Researcher: The target is large ribosomal subunit protein uL18 from Xanthomonas oryzae pv. oryzae: MSINKNIARLRRAKSTRSHIRDLGVARLSVLRTGQHLYAQVFTADGSKVIAAANTLQADVKDGLKNGKNSDAAVKVGKLIAERAKAAGIEKVAFDRSGYRYHGRIKALADAAREGGLQF

The starting antibody Fv, numbered sequentially along each chain, is: VH: QVQLVQSGAEVKKPGSSVKVSCKASGYTFSTNAMNWVRQAPGQGLEYLGIIYLRFDATNYNEKFKGRVTITADKSTSTAYMELSSLRSEDTAVYYCARSPITGGGALLGMDVWGQGTMVTVSS VL: DVVMTQSPLSLPVTLGQPASISCRSSQSLLDDDGDDLLYWFQQRPGQSPRRLIYQASNRASGVPDRFSGSGSGTDFTLKISRVEAEDVGVYYCMQSFSSPYTFGQGTKLEIK

Folding the sequences together gives this model.
């Protein structure tokens, strides 16, 4: 039996992912490395990428000159929203269970909502 | 049970290649990352690289530039590490190790490790 | 590459006594989200490494509460409040802030 903090986190994440799948809604997923941020919108079953954006892309880098990582997160958020909407997706499910809503994830999510992505 | 089961030991000649497999079970393979780490006999741990399966992206230790390739087959939940142009100093135990990715996108570090694959490079 | 420096490299400890291992990085591991990307692993003789601590201070599942991690930025510490016989092995810190991820040299813990 596992009752520690990690296993509780995994159980909460598993429950959230099951709920998202049941809704049949496109999904927003993020990856944070120490220096980069990746975002994808993909189909409910996870099989196809609908839209992607990350901090390595030229159109994100062109607007950054010694900018903070939160500025890069804002650009990624705007870009993922624009690209998802261009592909016909307005509503997504975003699983952030087990983690606090702050920092780069908050900046990305706020910018994506301002760009019209609903979640 | 989350498990990572690696392919068996290999004996290789200098200049050849080795491909080590790592079969995952007990979790959703495609939503996590897989790392590769090696340990020469009597030495510490050395990082080789990572594949971020959702994002189909890789990152390699530049020390191995051009010699290491990390791939995965999502249909069989198997990750692979191939090391080419083998030298005697590549003799080591090679490990795969999973990193969970949270809903907020954070990597939680190598929480589950494979049993290791001994690769011996000798003439 | 970020250099991870562990101290001591050899740590003989009397059974039941505390142990402390230092890890220092050549640059800050604190990311823009407030997370210290520093991890501790234990490798018992003949075994694969086992994660003890993630993100500087979070104890991994199944790890006894006698293990704790602390520190931020460049200076980190792993503590064992009371060393037991099964704690014999090599302990590694690792950073995942900058590619390539790098490990400390390892600290070999032995019972006196």
């Amino acid at each position: 039996m596992s009752i520690n903090k990690n296993i509780a986190r995994l159980r909460r994440a598993k429950s959230t992912r099951s709920h998202i799948r049941d809704l049949g809604v496109a999904r927003l997923s993020v990856l944070r490395t120490g220096q980069h941020l990746y975002a994808q919108v993909f189909t409910a079953d996870g099989s196809k990428v609908i839209a992607a954006a990350n901090t390595l892309q030229a159109d994100v880098k062109d607007g950054l000159k010694n900018g903070k990582n939160s500025d890069a997160a804002v650009k990624v958020g705007k870009l993922i929203a624009e690209r998802a909407k261009a592909a016909g997706i307005e509503k997504v499910a975003f699983d952030r269970s087990g983690y606090r809503y702050h920092g780069r994830i908050k900046a990305l999510a706020d910018a994506a909502r301002e760009g019209g992505l609903q979640f | 049970q989350v498990q990572l089961v690696q392919s068996g030991a290999e004996v290789k000649k200098p200049g050849s290649s080795v491909k080590v497999s790592c079969k995952a079970s007990g979790y959703t393979f495609s939503t996590n990352a897989m790392n590769w780490v090696r340990q020469a006999p009597g030495q510490g741990l050395e990082y080789l690289g990572i594949i971020y399966l959702r994002f189909d992206a890789t990152n390699y230790n530049e020390k191995f530039k051009g010699r290491v390739t990390i791939t995965a087959d999502k249909s069989t939940s198997t990750a692979y590490m191939e090391l080419s142009s083998l030298r005697s100093e590549d003799t080591a135990v090679y490990y795969c190790a999973r990193s969970p990715i949270t809903g907020g996108g954070a990597l939680l570090g190598m929480d589950v490790w494979g049993q290791g694959t001994m690769v011996t490079v000798s003439s | 590459d970020v250099v991870m420096t562990q101290s001591p490299l050899s740590l003989p400890v009397t059974l039941g006594q505390p142990a402390s291992i230092s890890c220092r990085s050549s640059q800050s591991l604190l990311d823009d989200d407030g997370d210290d990307l520093l991890y501790w692993f234990q490798q018992r003789p003949g075994q694969s490494p086992r994660r003890l601590i993630y993100q500087a201070s979070n104890r991994a599942s199944g790890v006894p509460d006698r293990f704790s991690g602390s520190g931020s930025g460049t200076d980190f510490t792993l503590k064992i409040s009371r060393v037991e016989a099964e704690d014999v092995g090599v302990y590694y810190c690792m950073q995942s802030f900058s590619s390539p991820y790098t490990f400390g040299q390892g600290t070999k813990l032995e019972i006196k």

Where do they meet?

Modeller: Heavy-chain CDR-H2 and CDR-H3 cover the target's strands around Leu31, with heavy-chain Phe55 also reaching Tyr38 and Gln40. Light-chain CDR-L1 aspartates pair with target Arg32 and Arg104, and CDR-L3 rests on the target's Gly34 loop. All structures and outcomes here are computed predictions, not laboratory measurements.

Researcher: What do light-chain F97M and S99D do?

Modeller: Predicted affinity is slightly higher. Methionine covers target Gly34 as phenylalanine did. The serine had no steady partner, whereas aspartate lies against target Gln35 and hydrogen-bonds to it through its own backbone, which may explain the gain. This design becomes the baseline.

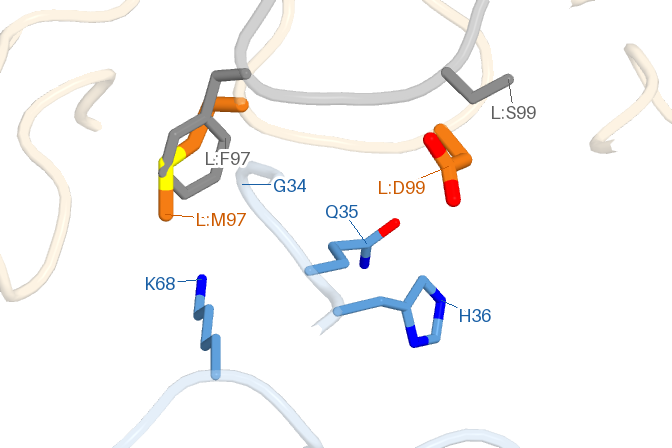
Light-chain F97M and S99D near target Gly34 and Gln35, with old side chains gray, new ones orange and the target blue. Throughout, dashed lines are the polar contacts of just the one model drawn; some don't hold up in repeat predictions, and the text doesn't count them.

Researcher: And heavy-chain I101A and G104A with light-chain S96D and S98E?

Modeller: Predicted affinity is lower. Light-chain Glu98 gains a salt bridge to target Lys68, but trimming heavy-chain Ile101 removes its contact with target Leu31. Losing that hydrophobic cover may outweigh the new charge pair.

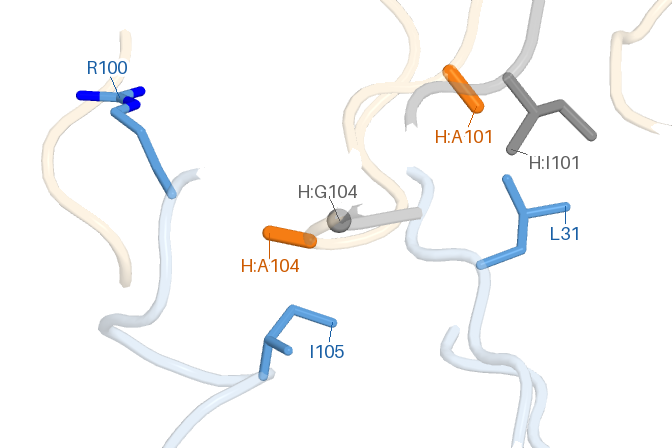
Heavy-chain I101A and G104A beside target Leu31, Arg100 and Ile105.

Researcher: What about heavy-chain T31R and A106I?

Modeller: Predicted affinity is about the same, so the baseline stays. Isoleucine meets target Arg32 and Tyr99, where alanine only grazed Arg32, but the new arginine finds no steady partner and heavy-chain Phe55 loses some strand contact.

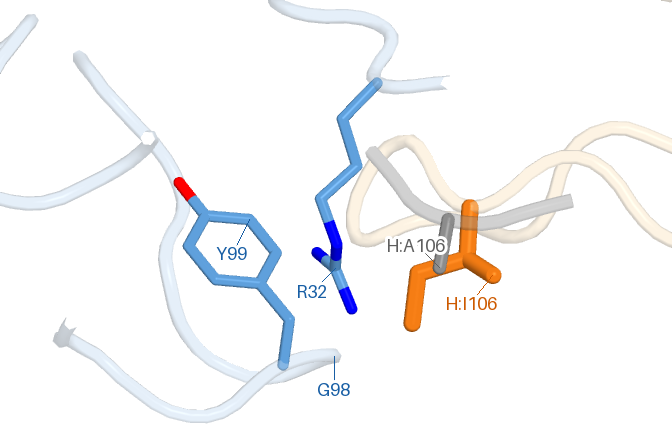
Heavy-chain A106I near target Arg32 and Tyr99.

Researcher: Heavy-chain R54Y, F55Y and A106F, with light-chain M97H?

Modeller: They lower predicted affinity. Both tyrosines remain on the target's strands, but histidine only skims target Gly34, and light-chain Asp31 loses its salt bridge to target Arg104. The added aromatics apparently cannot offset a looser light chain.

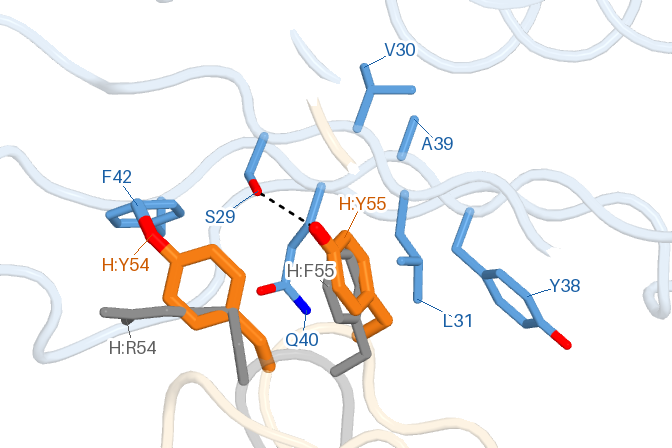
Heavy-chain R54Y and F55Y with target Ser29, Tyr38, Gln40 and Phe42.

Researcher: How does heavy-chain A106D fare with light-chain D32Y?

Modeller: Predicted affinity hardly moves. The new aspartate forms salt bridges with target Arg9 and Arg32, while the tyrosine gives up a hydrogen bond to target Asn69. Packing against target Leu31 and Phe42 also recedes, perhaps cancelling the gain.

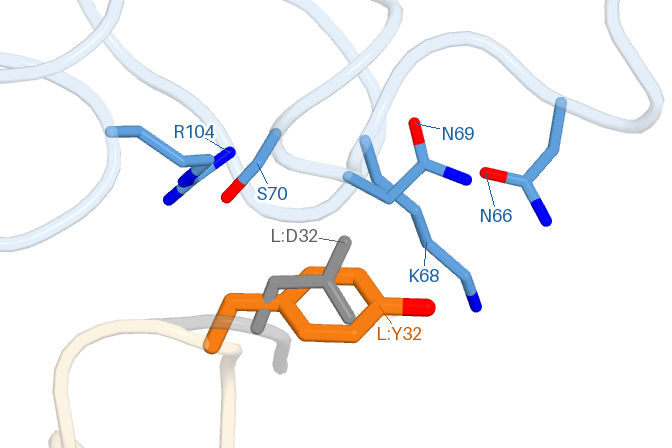
Light-chain D32Y among target Lys68, Asn69 and Arg104.

Researcher: Heavy-chain L107T, plus light-chain L30V, G34D and A60D?

Modeller: This design has lower predicted affinity. Leucine sat against target Leu31, which the smaller, polar threonine hardly reaches. None of the changed light-chain residues makes steady contact, and light-chain Asp31 stops pairing with target Arg104.

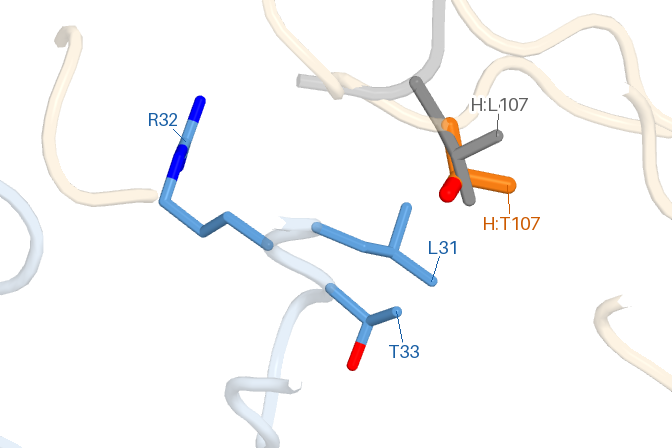
Heavy-chain L107T beside target Leu31, Arg32 and Thr33.

Researcher: And heavy-chain L107I with light-chain D99Q?

Modeller: Predicted affinity comes out lower. Isoleucine preserves the contact with target Leu31, while glutamine keeps the backbone hydrogen bond to target Gln35 but no longer rests against it. These small differences do not clearly explain the drop.

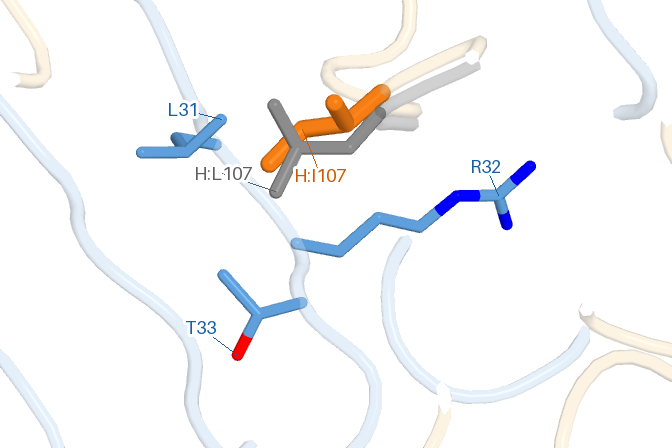
Heavy-chain L107I near target Leu31 and Thr33.

Researcher: What happens with heavy-chain G104A and light-chain D33Q?

Modeller: Predicted affinity is essentially unchanged. Neutral glutamine forfeits aspartate's salt bridges to target Arg32 and Arg104 but hydrogen-bonds to the backbone of Arg100. The alanine's backbone bonds to target Tyr99, where glycine's bonded to Arg32. The replacement bonds may compensate.

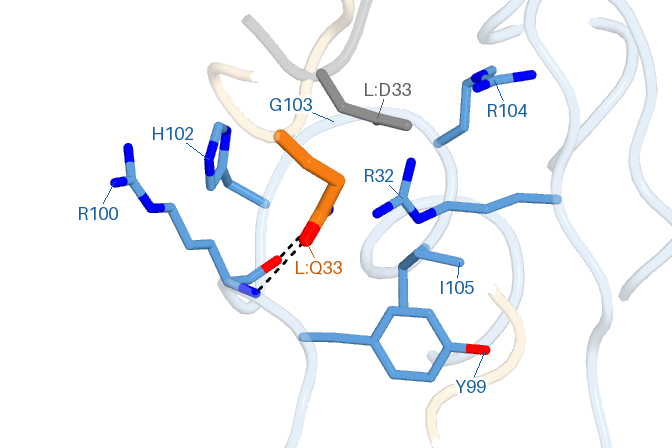
Light-chain D33Q with target Arg32, Arg100 and Arg104.

Researcher: Heavy-chain A57L and light-chain D33E?

Modeller: Predicted affinity is slightly lower. Leucine reaches target Tyr38 more fully than alanine, but glutamate loses the salt bridges to target Arg32 and Arg104 despite keeping the charge. Side-chain length may matter here.

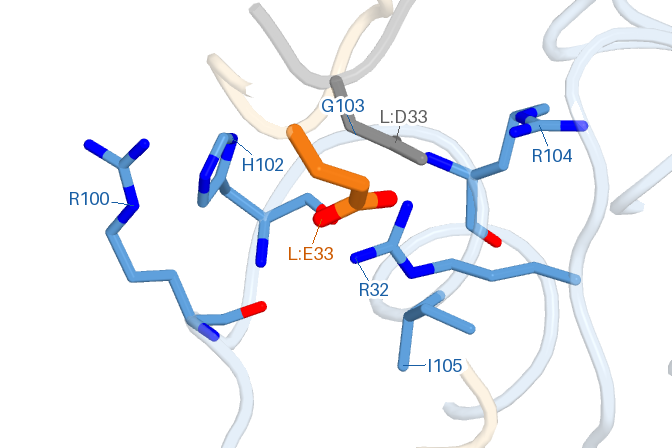
Light-chain D33E near target Arg32, Arg100 and Arg104.

Researcher: What of heavy-chain L107F with light-chain D33E, M97L and S98D?

Modeller: Together they lower predicted affinity. Both CDR-L3 changes add hydrogen bonds to target Gln35, but phenylalanine loses the contact with target Leu31, and glutamate again lacks aspartate's salt bridges.

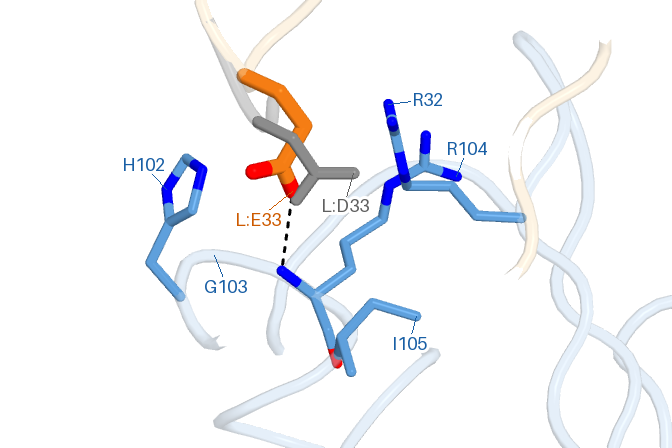
Light-chain D33E beside target Arg32, His102 and Gly103.

Researcher: And just heavy-chain L107F and light-chain M97L?

Modeller: Predicted affinity is again lower than the baseline's. Phenylalanine trades packing against target Leu31 for a backbone bond with Arg32, suggesting the ring fits poorly. Light-chain Leu97 only brushes target Gly34, so either change could contribute.

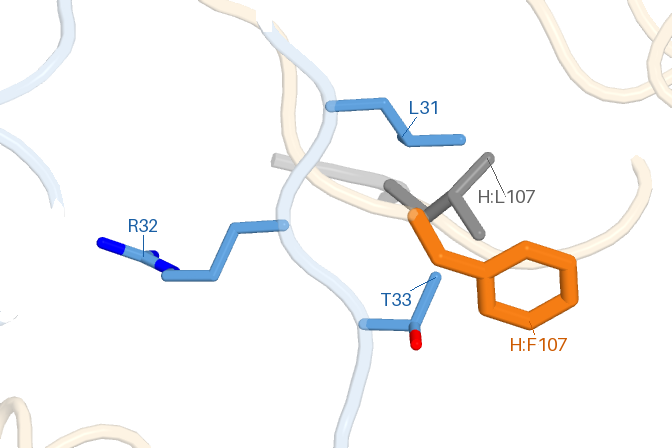
Heavy-chain L107F with target Leu31 and Arg32.

Researcher: Heavy-chain A106I alongside light-chain D33E, M97L and S98D?

Modeller: Predicted affinity is lower, and the pose shifts. Isoleucine reaches target Arg9 and Tyr99, and glutamate pairs with Arg9 and Arg32, leaving Arg104. Heavy-chain Gly105 and Leu107 release target Arg32 and Leu31, respectively, which may be the cost.

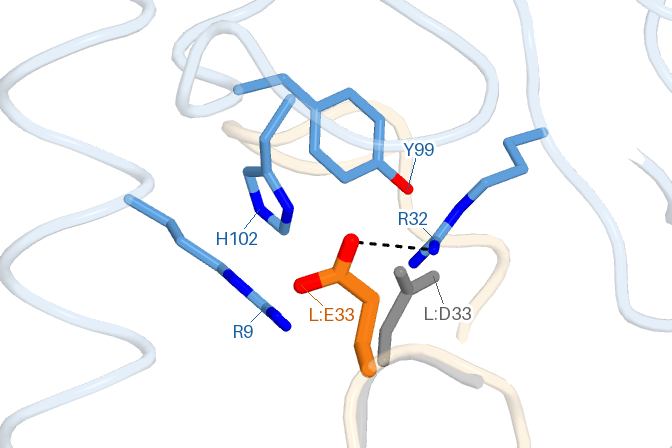
Light-chain D33E near target Arg9 and Arg32, with the old binder laid onto the new pose.

Researcher: How about heavy-chain R54V and light-chain D99Y?

Modeller: The pair gives lower predicted affinity. Short valine loses arginine's reach to target Phe42 and the Gly46 backbone, bonding to Gln40 instead. Tyrosine retains the backbone bond to target Gln35 without aspartate's packing.

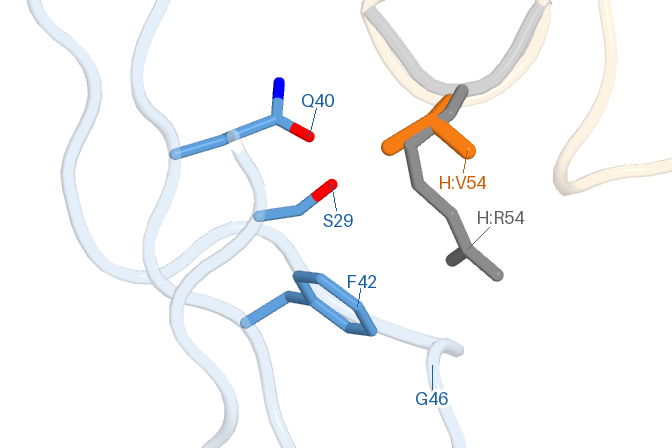
Heavy-chain R54V with target Gln40, Phe42 and Gly46.

Researcher: Light-chain D35E and M97Y?

Modeller: Predicted affinity slips slightly lower. Glutamate loses aspartate's salt bridge to target Arg32, perhaps because its extra length misplaces the charge. Tyrosine engages target Lys68, whereas methionine covered Gly34.

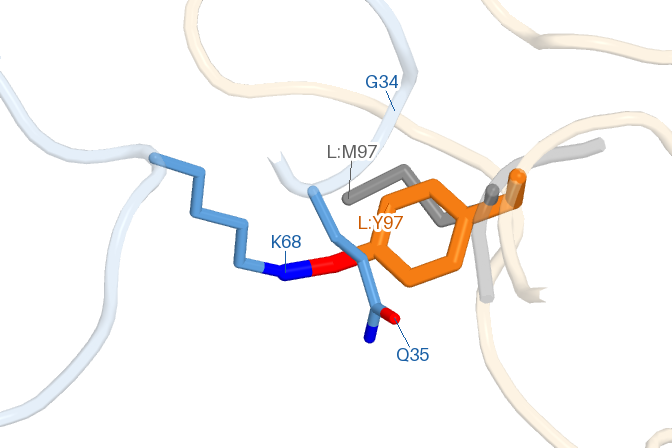
Light-chain M97Y near target Gly34 and Lys68.

Researcher: Heavy-chain A106I with light-chain M97L?

Modeller: Predicted affinity stays about level. Both new side chains touch the target only lightly. Light-chain Asp32 gains a salt bridge to target Arg104 while heavy-chain Phe55 and Leu107 lose strand contacts, possibly an even trade.

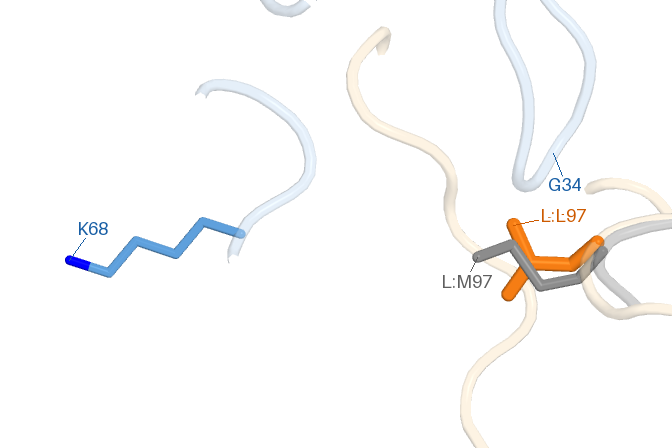
Light-chain M97L beside target Gly34 and Lys68.

Researcher: What about heavy-chain A106I and L107V with light-chain D32E and S98W?

Modeller: Predicted affinity edges slightly higher, with a shifted pose. Glutamate exchanges aspartate's contact with target Asn69 for a salt bridge to Arg104, and tryptophan lies against target Gln35, which serine only grazed. Valine keeps target Leu31 covered, and isoleucine reaches Arg9. No change can be credited alone, and all four enter the baseline.

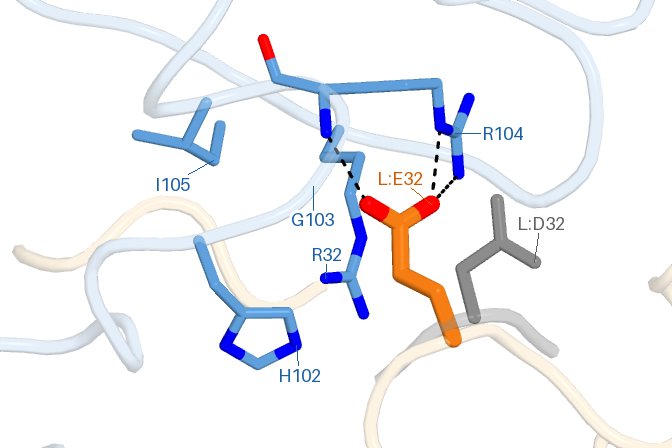
Light-chain D32E near target Arg32 and Arg104, with the old binder laid onto the new pose.

Researcher: And heavy-chain G105M with light-chain M97Q?

Modeller: Predicted affinity is higher, and both join the baseline. Heavy-chain Met105 loses glycine's backbone bond to target Tyr99 and only brushes Leu31 and Arg32. Glutamine keeps the backbone bond to target Gln35 but leaves Gly34. These contacts do not explain the gain.

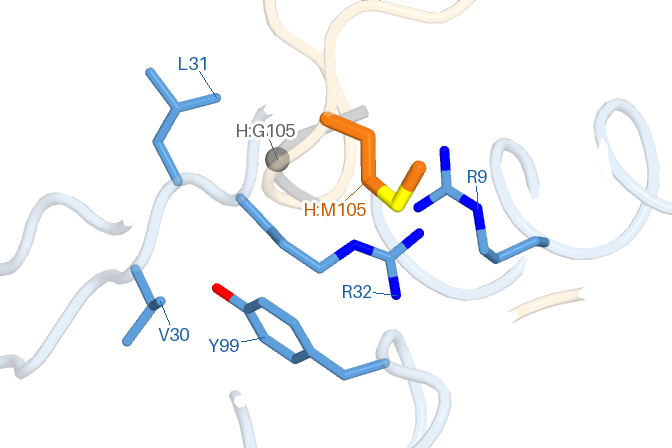
Heavy-chain G105M among target Leu31, Arg32 and Tyr99.

Researcher: Which design is best overall?

Modeller: That one, carrying heavy-chain G105M, A106I and L107V and light-chain D32E, F97Q, S98W and S99D. Its predicted affinity is far higher than the starting design's, with moderate confidence in the modelled interface. Its sequence is: VH: QVQLVQSGAEVKKPGSSVKVSCKASGYTFSTNAMNWVRQAPGQGLEYLGIIYLRFDATNYNEKFKGRVTITADKSTSTAYMELSSLRSEDTAVYYCARSPITGGMIVLGMDVWGQGTMVTVSS VL: DVVMTQSPLSLPVTLGQPASISCRSSQSLLDEDGDDLLYWFQQRPGQSPRRLIYQASNRASGVPDRFSGSGSGTDFTLKISRVEAEDVGVYYCMQSQWDPYTFGQGTKLEIK

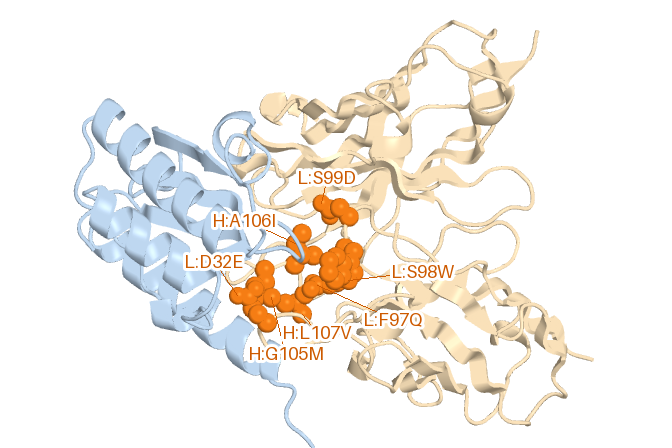
The final complex, with the target pale blue, the binder pale orange and side chains that differ from the start as orange spheres.

Researcher: So what does this target want from a binder?

Modeller: The predictions favor hydrophobic cover over target Leu31 and Tyr38, built from heavy-chain Tyr52, Phe55 and Ile101, with the long heavy-chain Arg54 reaching target Gly46. They favor acids facing target Arg32 and Arg104, namely light-chain Asp31, Glu32 and Asp33. Around target Gln35 and His36, they favor hydrogen bonds and packing from light-chain Gln97, Trp98 and Asp99.

Because the changes come in groups, the cautions are inferences. The predictions lean against shortening heavy-chain Ile101, replacing heavy-chain Arg54 or light-chain Asp99, and lengthening light-chain Asp33 or Asp35 to glutamate. At heavy-chain position 107, they favor designs with leucine or valine over those with threonine, phenylalanine or even isoleucine, so exact shape may matter as much as hydrophobicity.